User: How can a nanobody grip a surface where leucine, valine and tyrosine side chains lie among aspartates and exposed backbone? The target is an AsnC/Lrp ligand-binding domain protein.

Target: MFCALYSVSTAYILINSDLGTDASIIEYLNKTLSEEKDIQFEVHGVYGVYDIIVKLTSENGETLRGIITNKVRKIDHVQSTLTMMVIDEQDKS

Starting nanobody: QLQLVESGGGLVQAGGSMRLSCAASRNIAGLSVGWHRQAPGKQRELVAKIHREFINYADSVKGRFTISRDNTKNTVYLQMNSLKVEDTAVYYCAAYDPSIGEIYWGQGTQVTVSS

Predicted complex (target, then binder):
């Protein structure tokens, strides 16, 4: 049950990278994202069609969009990304 | 130490097919393996990679290239169909061992696609 006093935005970003670059990208993301204000994040290497999954959470969707555009997309050796925004769970009147 | 030796490159007409092979000096079943390519004046880019049952292709080659491997022969293959002039590059085989953080590269094989 989610209360509407605070609205949070959550995004999952899947990253596909050059062979052998997972660890350096994860290290970069952990360092870079820890410097951002007012966000929570998780970064994991995975086995699958993609190599890395990133979870970002913030009370500000514009902040999330900015981080994805300016930080994630500027990483060397990233081949492609897929961004999924979590659907807000709110009651409708 | 792991040695990788590519073969199968050469000259081919646009629309044609070519198969690259990469022979490994030891068992590669547990490694992530793949192909990268570098065209003149461009950065090296991923073409295809395989780890266990998971395969990924660059968008520019999807539907035309197929990566596979034969673990009994320690060999990785790249089947390239419907070749285009822009596929011209040196193709490198690579293998990555995440347990020790090492990546191994072959010497490269030239693929030239003429119109």
């Amino acid at each position: 049950m989610f209360c509407a006093l605070y609205s949070v935005s959550t995004a999952y970003i899947l990253i596909n990278s050059d062979l052998g670059t997972d660890a350096s990208i994860i290290e970069y993301l952990n360092k870079t994202l820890s410097e951002e204000k007012d966000i929570q994040f998780e970064v994991h290497g995975v086995y699958g069609v993609y190599d890395i999954i990133v979870k970002l959470t913030s009370e500000n969707g514009e902040t999330l969009r900015g981080i994805i555009t300016n930080k994630v997309r500027k990483i060397d050796h990233v081949q492609s990304t897929l961004t999924m925004m979590v659907i807000d769970e709110q009651d409708k009147s | 130490q792991l040695q990788l030796v590519e073969s199968g490159g050469g000259l081919v007409q646009a629309g044609g097919s070519m198969r690259l092979s990469c022979a490994a000096s030891r068992n590669i079943a547990g490694l992530s393996v793949g192909w990268h390519r570098q065209a003149p004046g461009k950065q090296r880019e991923l073409v295809a990679k395989i780890h266990r049952e998971f395969i990924n292709y660059a968008d520019s080659v999807k539907g035309r290239f197929t990566i596979s491997r034969d673990n009994t022969k320690n060999t990785v293959y790249l089947q390239m169909n419907s070749l285009k002039v822009e596929d011209t590059a040196v193709y490198y085989c690579a293998a990555y061992d995440p347990s020790i953080g090492e990546i191994y590269w072959g010497q490269g094989t030239q693929v030239t696609v003429s119109s």

Expert: It has to cover nonpolar groups while giving partners to any polar ones it buries. All structures and effects on binding here are computed predictions, not measurements. Numbering is sequential along each chain, not by an antibody scheme.

Initially, the binder's His36, Lys49, Tyr96 and Ile103 surround target Leu19, and Lys49 also forms a salt bridge with target Asp51.

User: What about serine 32 to tyrosine, alanine 94 to proline and tyrosine 96 to glutamine?

Expert: Together they are expected to hurt, so the start remains the parent, the design each trial builds on. Tyr96 in CDR3 covers target Leu19 and Gly20, while Ser32 in CDR1 and Ala94 in CDR3 only graze Leu19. The variant has no reliable pose, and blame cannot be divided.

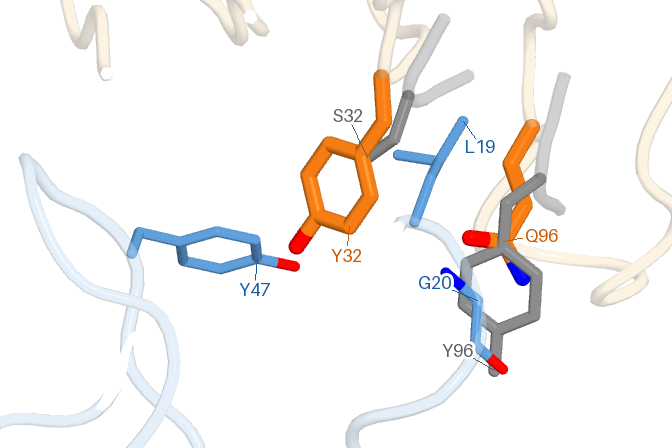
Serine 32 to tyrosine and tyrosine 96 to glutamine near target Leu19, Gly20 and Tyr47, with old side chains gray, new ones orange and target residues blue. Each close-up shows one of several predicted models, with close polar atoms joined by dashes; a bond that most other predictions lack is treated as absent in the text.

User: Serine 32 to asparagine, asparagine 56 to serine and tyrosine 96 to lysine?

Expert: This is a poorer predicted binder, with an uncertain placement. It again removes the Tyr96 ring, but also replaces Asn56 in CDR2, which hydrogen-bonds to target Asn16 and the Val49 backbone.

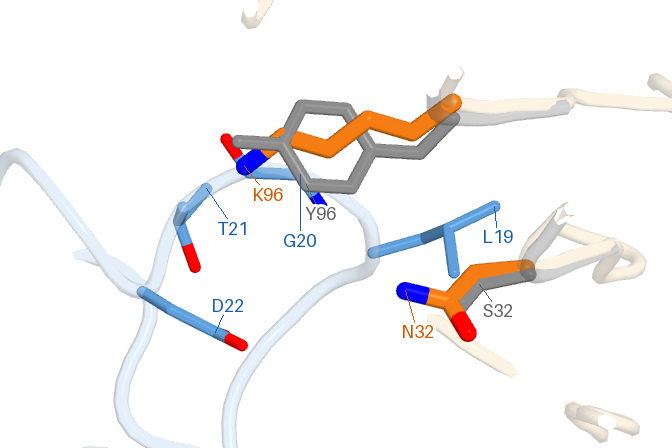
Tyrosine 96 to lysine and serine 32 to asparagine, overlaid on the parent's pose near target Leu19 and Asp22.

User: Histidine 51 to proline?

Expert: The variant is predicted to bind more weakly. His51 in CDR2 rests against target Tyr47. Proline removes the aromatic ring and may distort the loop, though there is no dependable pose to check.

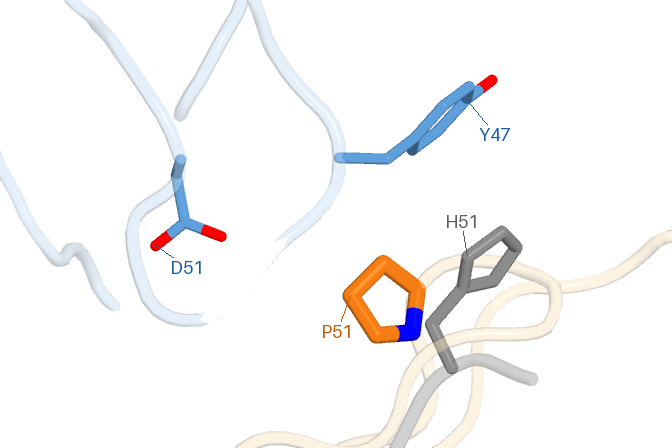
Histidine 51 to proline near target Tyr47 and Asp51.

User: Histidine 51 to phenylalanine?

Expert: Predicted binding is about the same, and the parent stays. Phenylalanine keeps the contact with target Tyr47, suggesting that either ring serves. Binder Tyr96 gains a hydrogen bond to target Asp22 without evident benefit.

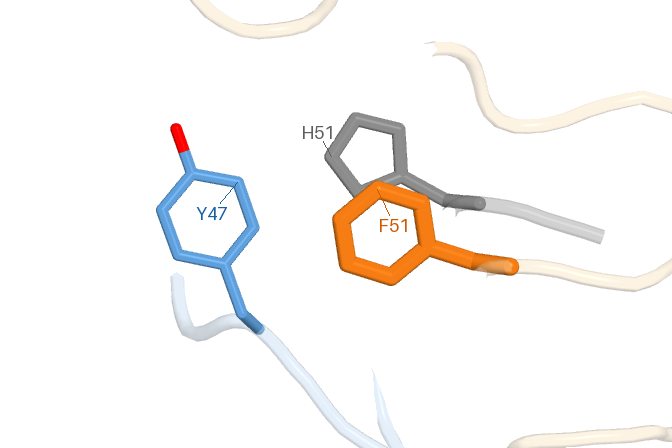
Histidine 51 to phenylalanine beside target Tyr47.

User: Asparagine 56 to serine alone?

Expert: It comes out level in the prediction and is not kept. Serine still bonds to target Asn16 but loses the Val49 backbone, so that second bond seems dispensable.

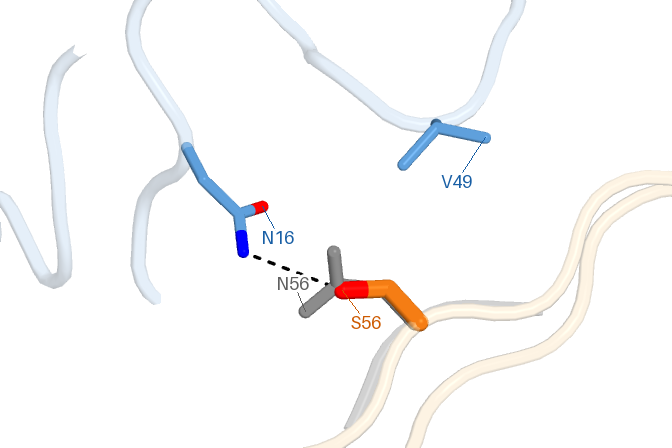
Asparagine 56 to serine near target Asn16 and Val49.

User: Proline 98 to lysine?

Expert: This is predicted to bind more tightly and becomes the parent. Pro98 in CDR3 has no steady partner, whereas lysine lies along target Tyr47, hydrogen-bonds to the Val46 backbone and forms a salt bridge with Asp51. A hydrocarbon stem with a charged tip appears to suit this mixed patch. Binder Tyr96 also gains a bond to target Asp22, and binder Phe54 trades target Tyr47 for Val49.

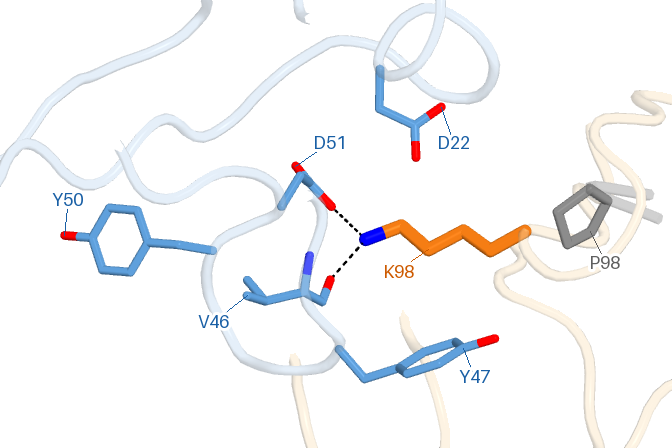
Proline 98 to lysine near target Val46, Tyr47 and Asp51.

User: Lysine 98 to tyrosine?

Expert: That is predicted to destabilize the complex. Tyrosine still meets target Tyr47, but the salt bridge and backbone bond disappear, as does binder Tyr96's hold on target Asp22. Packing alone seems a poor replacement.

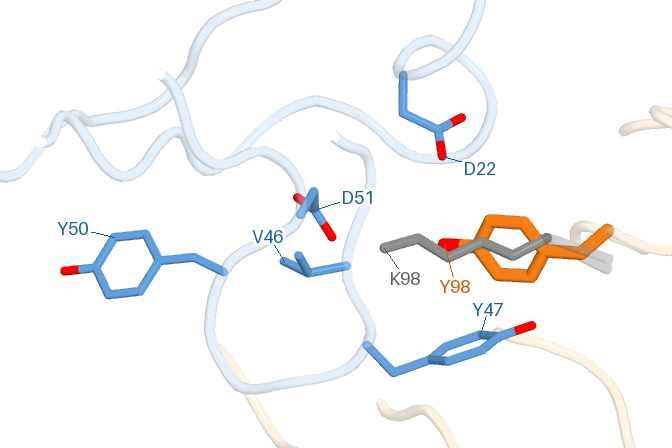
Lysine 98 to tyrosine near target Asp22, Tyr47 and Asp51.

User: Glycine 34 to lysine, tyrosine 96 to glutamine and lysine 98 to phenylalanine?

Expert: The trial comes out far behind in the prediction, with no trustworthy pose. It removes two CDR3 side chains that bond to target aspartates and adds bulk to CDR1 beside target Leu19. Any of these could contribute.

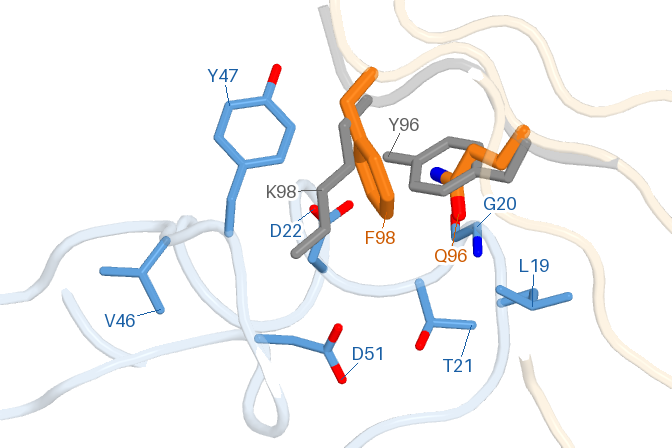
Lysine 98 to phenylalanine and tyrosine 96 to glutamine, overlaid on the parent's pose near target Leu19, Asp22 and Asp51.

User: Histidine 51 to tryptophan, isoleucine 55 to threonine and asparagine 56 to isoleucine?

Expert: This is a far better predicted binder, and all three CDR2 substitutions carry forward. Trp51 extends the contact with target Tyr47 to Gly48, which binder Phe54 releases. Ile56 replaces hydrogen bonds with packing against target Asn16, Val49 and Tyr50. Position 55, previously without a steady contact, just brushes Val49. Broader nonpolar coverage may explain the gain, but no substitution can take sole credit.

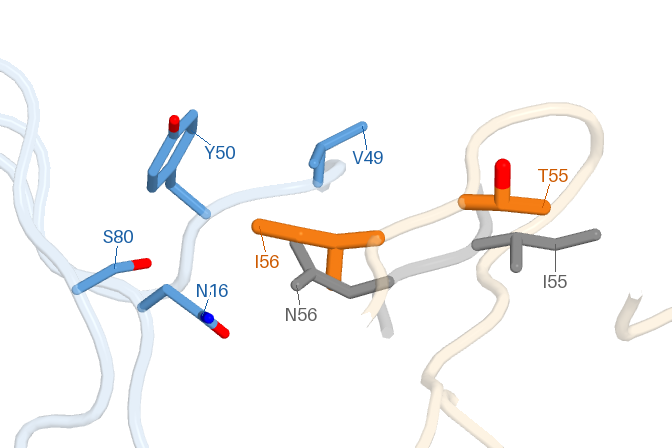
Asparagine 56 to isoleucine and isoleucine 55 to threonine near target Asn16, Val49 and Tyr50.

User: Tyrosine 96 to asparagine?

Expert: It is expected to hurt badly. Tyrosine spans target Leu19, Gly20 and Asp22 and hydrogen-bonds to that aspartate. Asparagine is probably too short to do both jobs, although its placement is unresolved.

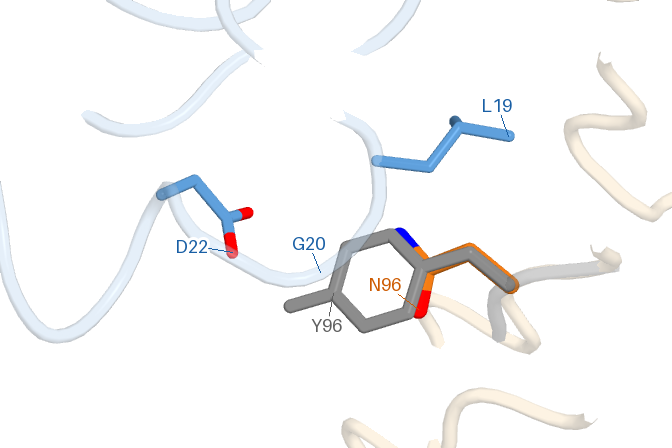
Tyrosine 96 to asparagine, overlaid on the parent's pose near target Leu19, Gly20 and Asp22.

User: And lysine 98 to tyrosine in this parent?

Expert: Again it is predicted to bind more weakly. This time tyrosine touches target Asp22 and Tyr47 and hydrogen-bonds to Asp51, yet these neutral contacts apparently cannot replace lysine's salt bridge and backbone bond.

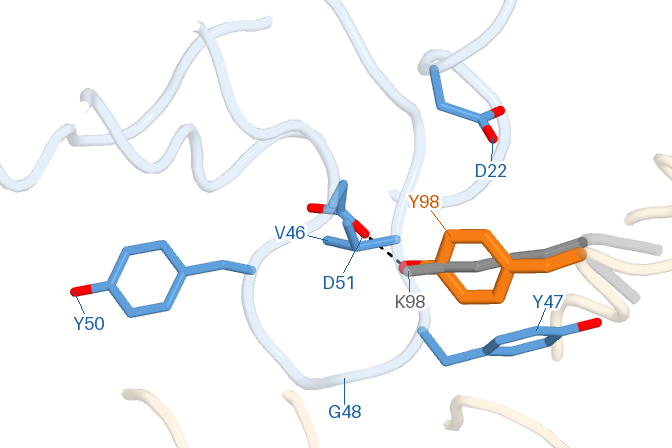
Lysine 98 to tyrosine near target Asp22, Val46, Tyr47 and Asp51.

User: Lysine 49 to methionine, threonine 55 to tryptophan and tyrosine 96 to histidine?

Expert: The combination is predicted to destabilize the complex severely, leaving its geometry unclear. Methionine in CDR2 lacks the charge that pairs with target Asp51, tryptophan enlarges a marginal position, and histidine shrinks the ring over target Leu19. Their effects cannot be separated.

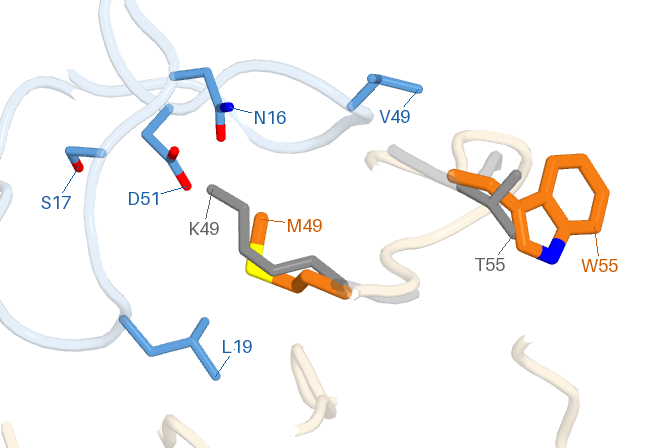
Lysine 49 to methionine and threonine 55 to tryptophan, overlaid on the parent's pose near target Asn16, Val49 and Asp51.

User: Isoleucine 103 to tyrosine?

Expert: That makes a much poorer predicted binder. This CDR3 position leaves target Leu19 for Gly20, suggesting that the larger ring cannot fit against the leucine as isoleucine does.

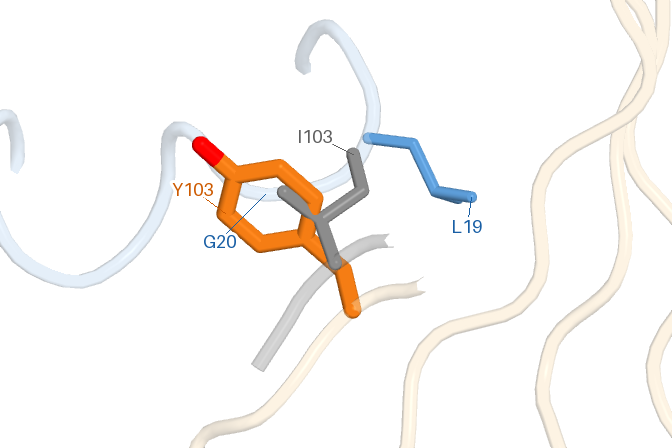
Isoleucine 103 to tyrosine near target Leu19 and Gly20.

User: Isoleucine 56 to threonine?

Expert: Threonine comes out behind in the prediction. It still touches target Asn16 and restores a bond to the Val49 backbone, but loses the packing against Val49 and Tyr50. Nonpolar coverage seems worth more here than that bond.

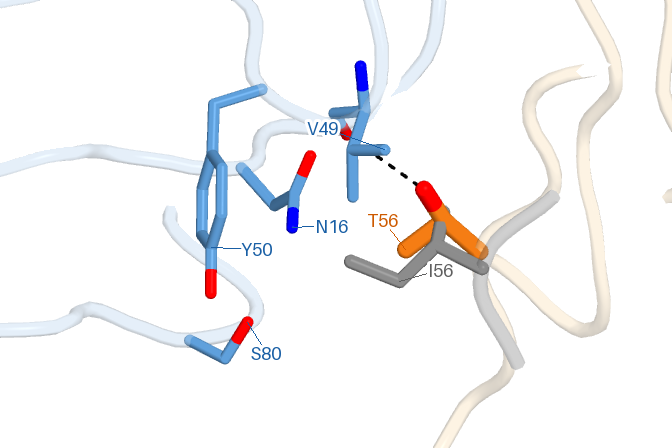
Isoleucine 56 to threonine near target Asn16, Val49 and Tyr50.

User: Glycine 101 to lysine?

Expert: The substitution is expected to help and joins the parent. Glycine in CDR3 makes no lasting contact, while lysine reaches target Ala23 in a helix. The extra packing may be responsible; neighboring Asp22 could favor the charge, but no salt bridge appears.

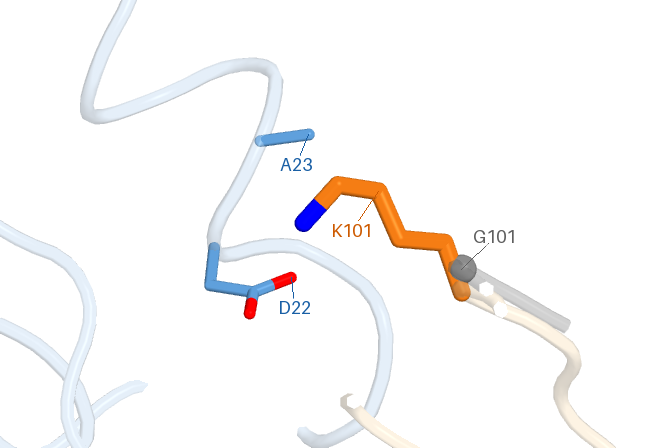
Glycine 101 to lysine near target Asp22 and Ala23.

User: Glycine 34 to isoleucine?

Expert: Weaker binding is predicted. Either residue only skims target Leu19, so the effect may be indirect. Despite some new contacts elsewhere, binder Lys49 loses target Ser17 and Leu19, and framework Leu46 loses target Gln79, as though the added bulk shifts the interface.

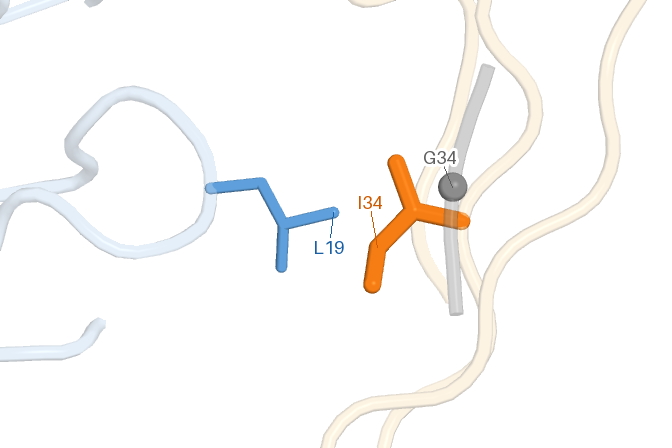
Glycine 34 to isoleucine beside target Leu19.

User: Tryptophan 51 to phenylalanine, isoleucine 56 to asparagine and lysine 98 to tyrosine?

Expert: In the prediction, this falls far behind. Phe51 keeps target Tyr47 but not Gly48, Asn56 exchanges packing for hydrogen bonds, and Tyr98 gives up the salt bridge and backbone bonds. The losses plausibly add up.

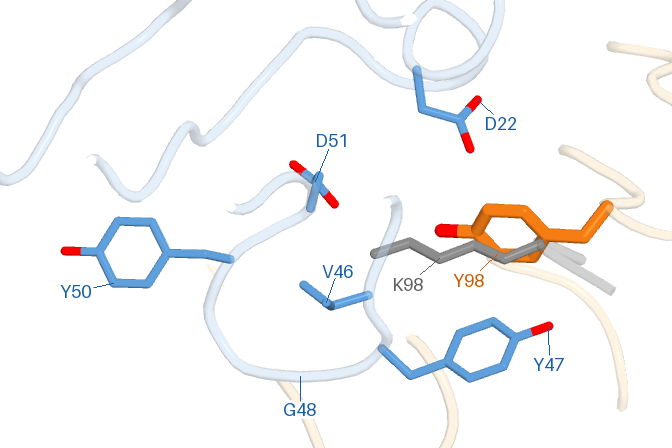
Lysine 98 to tyrosine near target Val46, Tyr47, Gly48 and Asp51.

User: Lysine 49 to histidine?

Expert: The variant is predicted to bind far more weakly and cannot be placed with confidence. Lys49 touches target Leu19, pairs with Asp51, and bonds to Asn16 and the backbones of Ser17 and Val49. Histidine, shorter and mostly neutral, probably cannot sustain that network.

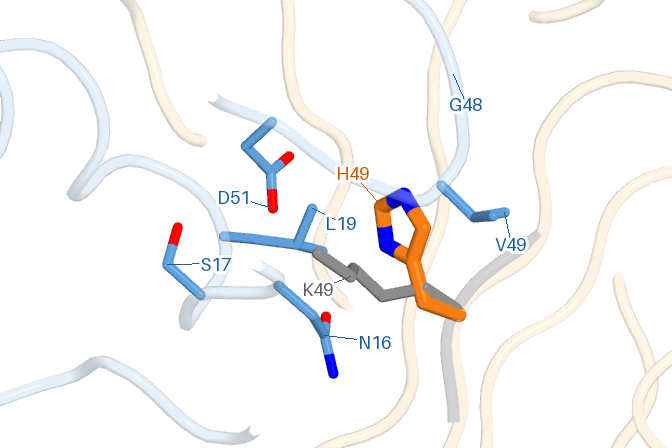
Lysine 49 to histidine, overlaid on the parent's pose near target Asn16, Ser17 and Asp51.

User: Which design ranks highest overall?

Expert: The one carrying Trp51, Thr55, Ile56, Lys98 and Lys101. It is a far better predicted binder than the start, with a confidently modelled interface.

Its sequence: QLQLVESGGGLVQAGGSMRLSCAASRNIAGLSVGWHRQAPGKQRELVAKIWREFTIYADSVKGRFTISRDNTKNTVYLQMNSLKVEDTAVYYCAAYDKSIKEIYWGQGTQVTVSS

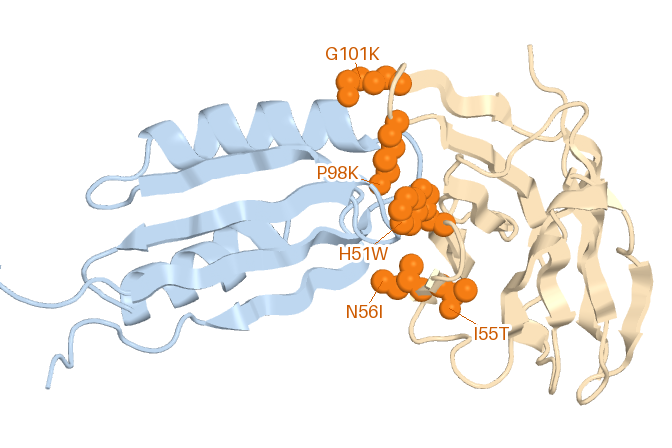
The final complex, with the target pale blue, the binder pale orange and side chains that differ from the start as orange spheres.

User: What does this target want from a binder?

Expert: The predictions favor lysines at binder positions 49 and 98, long and charged enough to engage target Asp51 and nearby backbone. Around target Leu19, they favor the binder's Ile103 and Tyr96, whose hydroxyl can also serve target Asp22. Along the target stretch from Tyr47 to Tyr50, they favor nonpolar Ile56 and an aromatic ring at 51, tryptophan in the best combination. Binder Lys101 extends the interface to target Ala23.

They disfavor neutral replacements for Lys49 or Lys98, smaller polar residues at 96, proline at 51, added bulk at 34 or 103, and trading the packing at 56 for a hydrogen bond.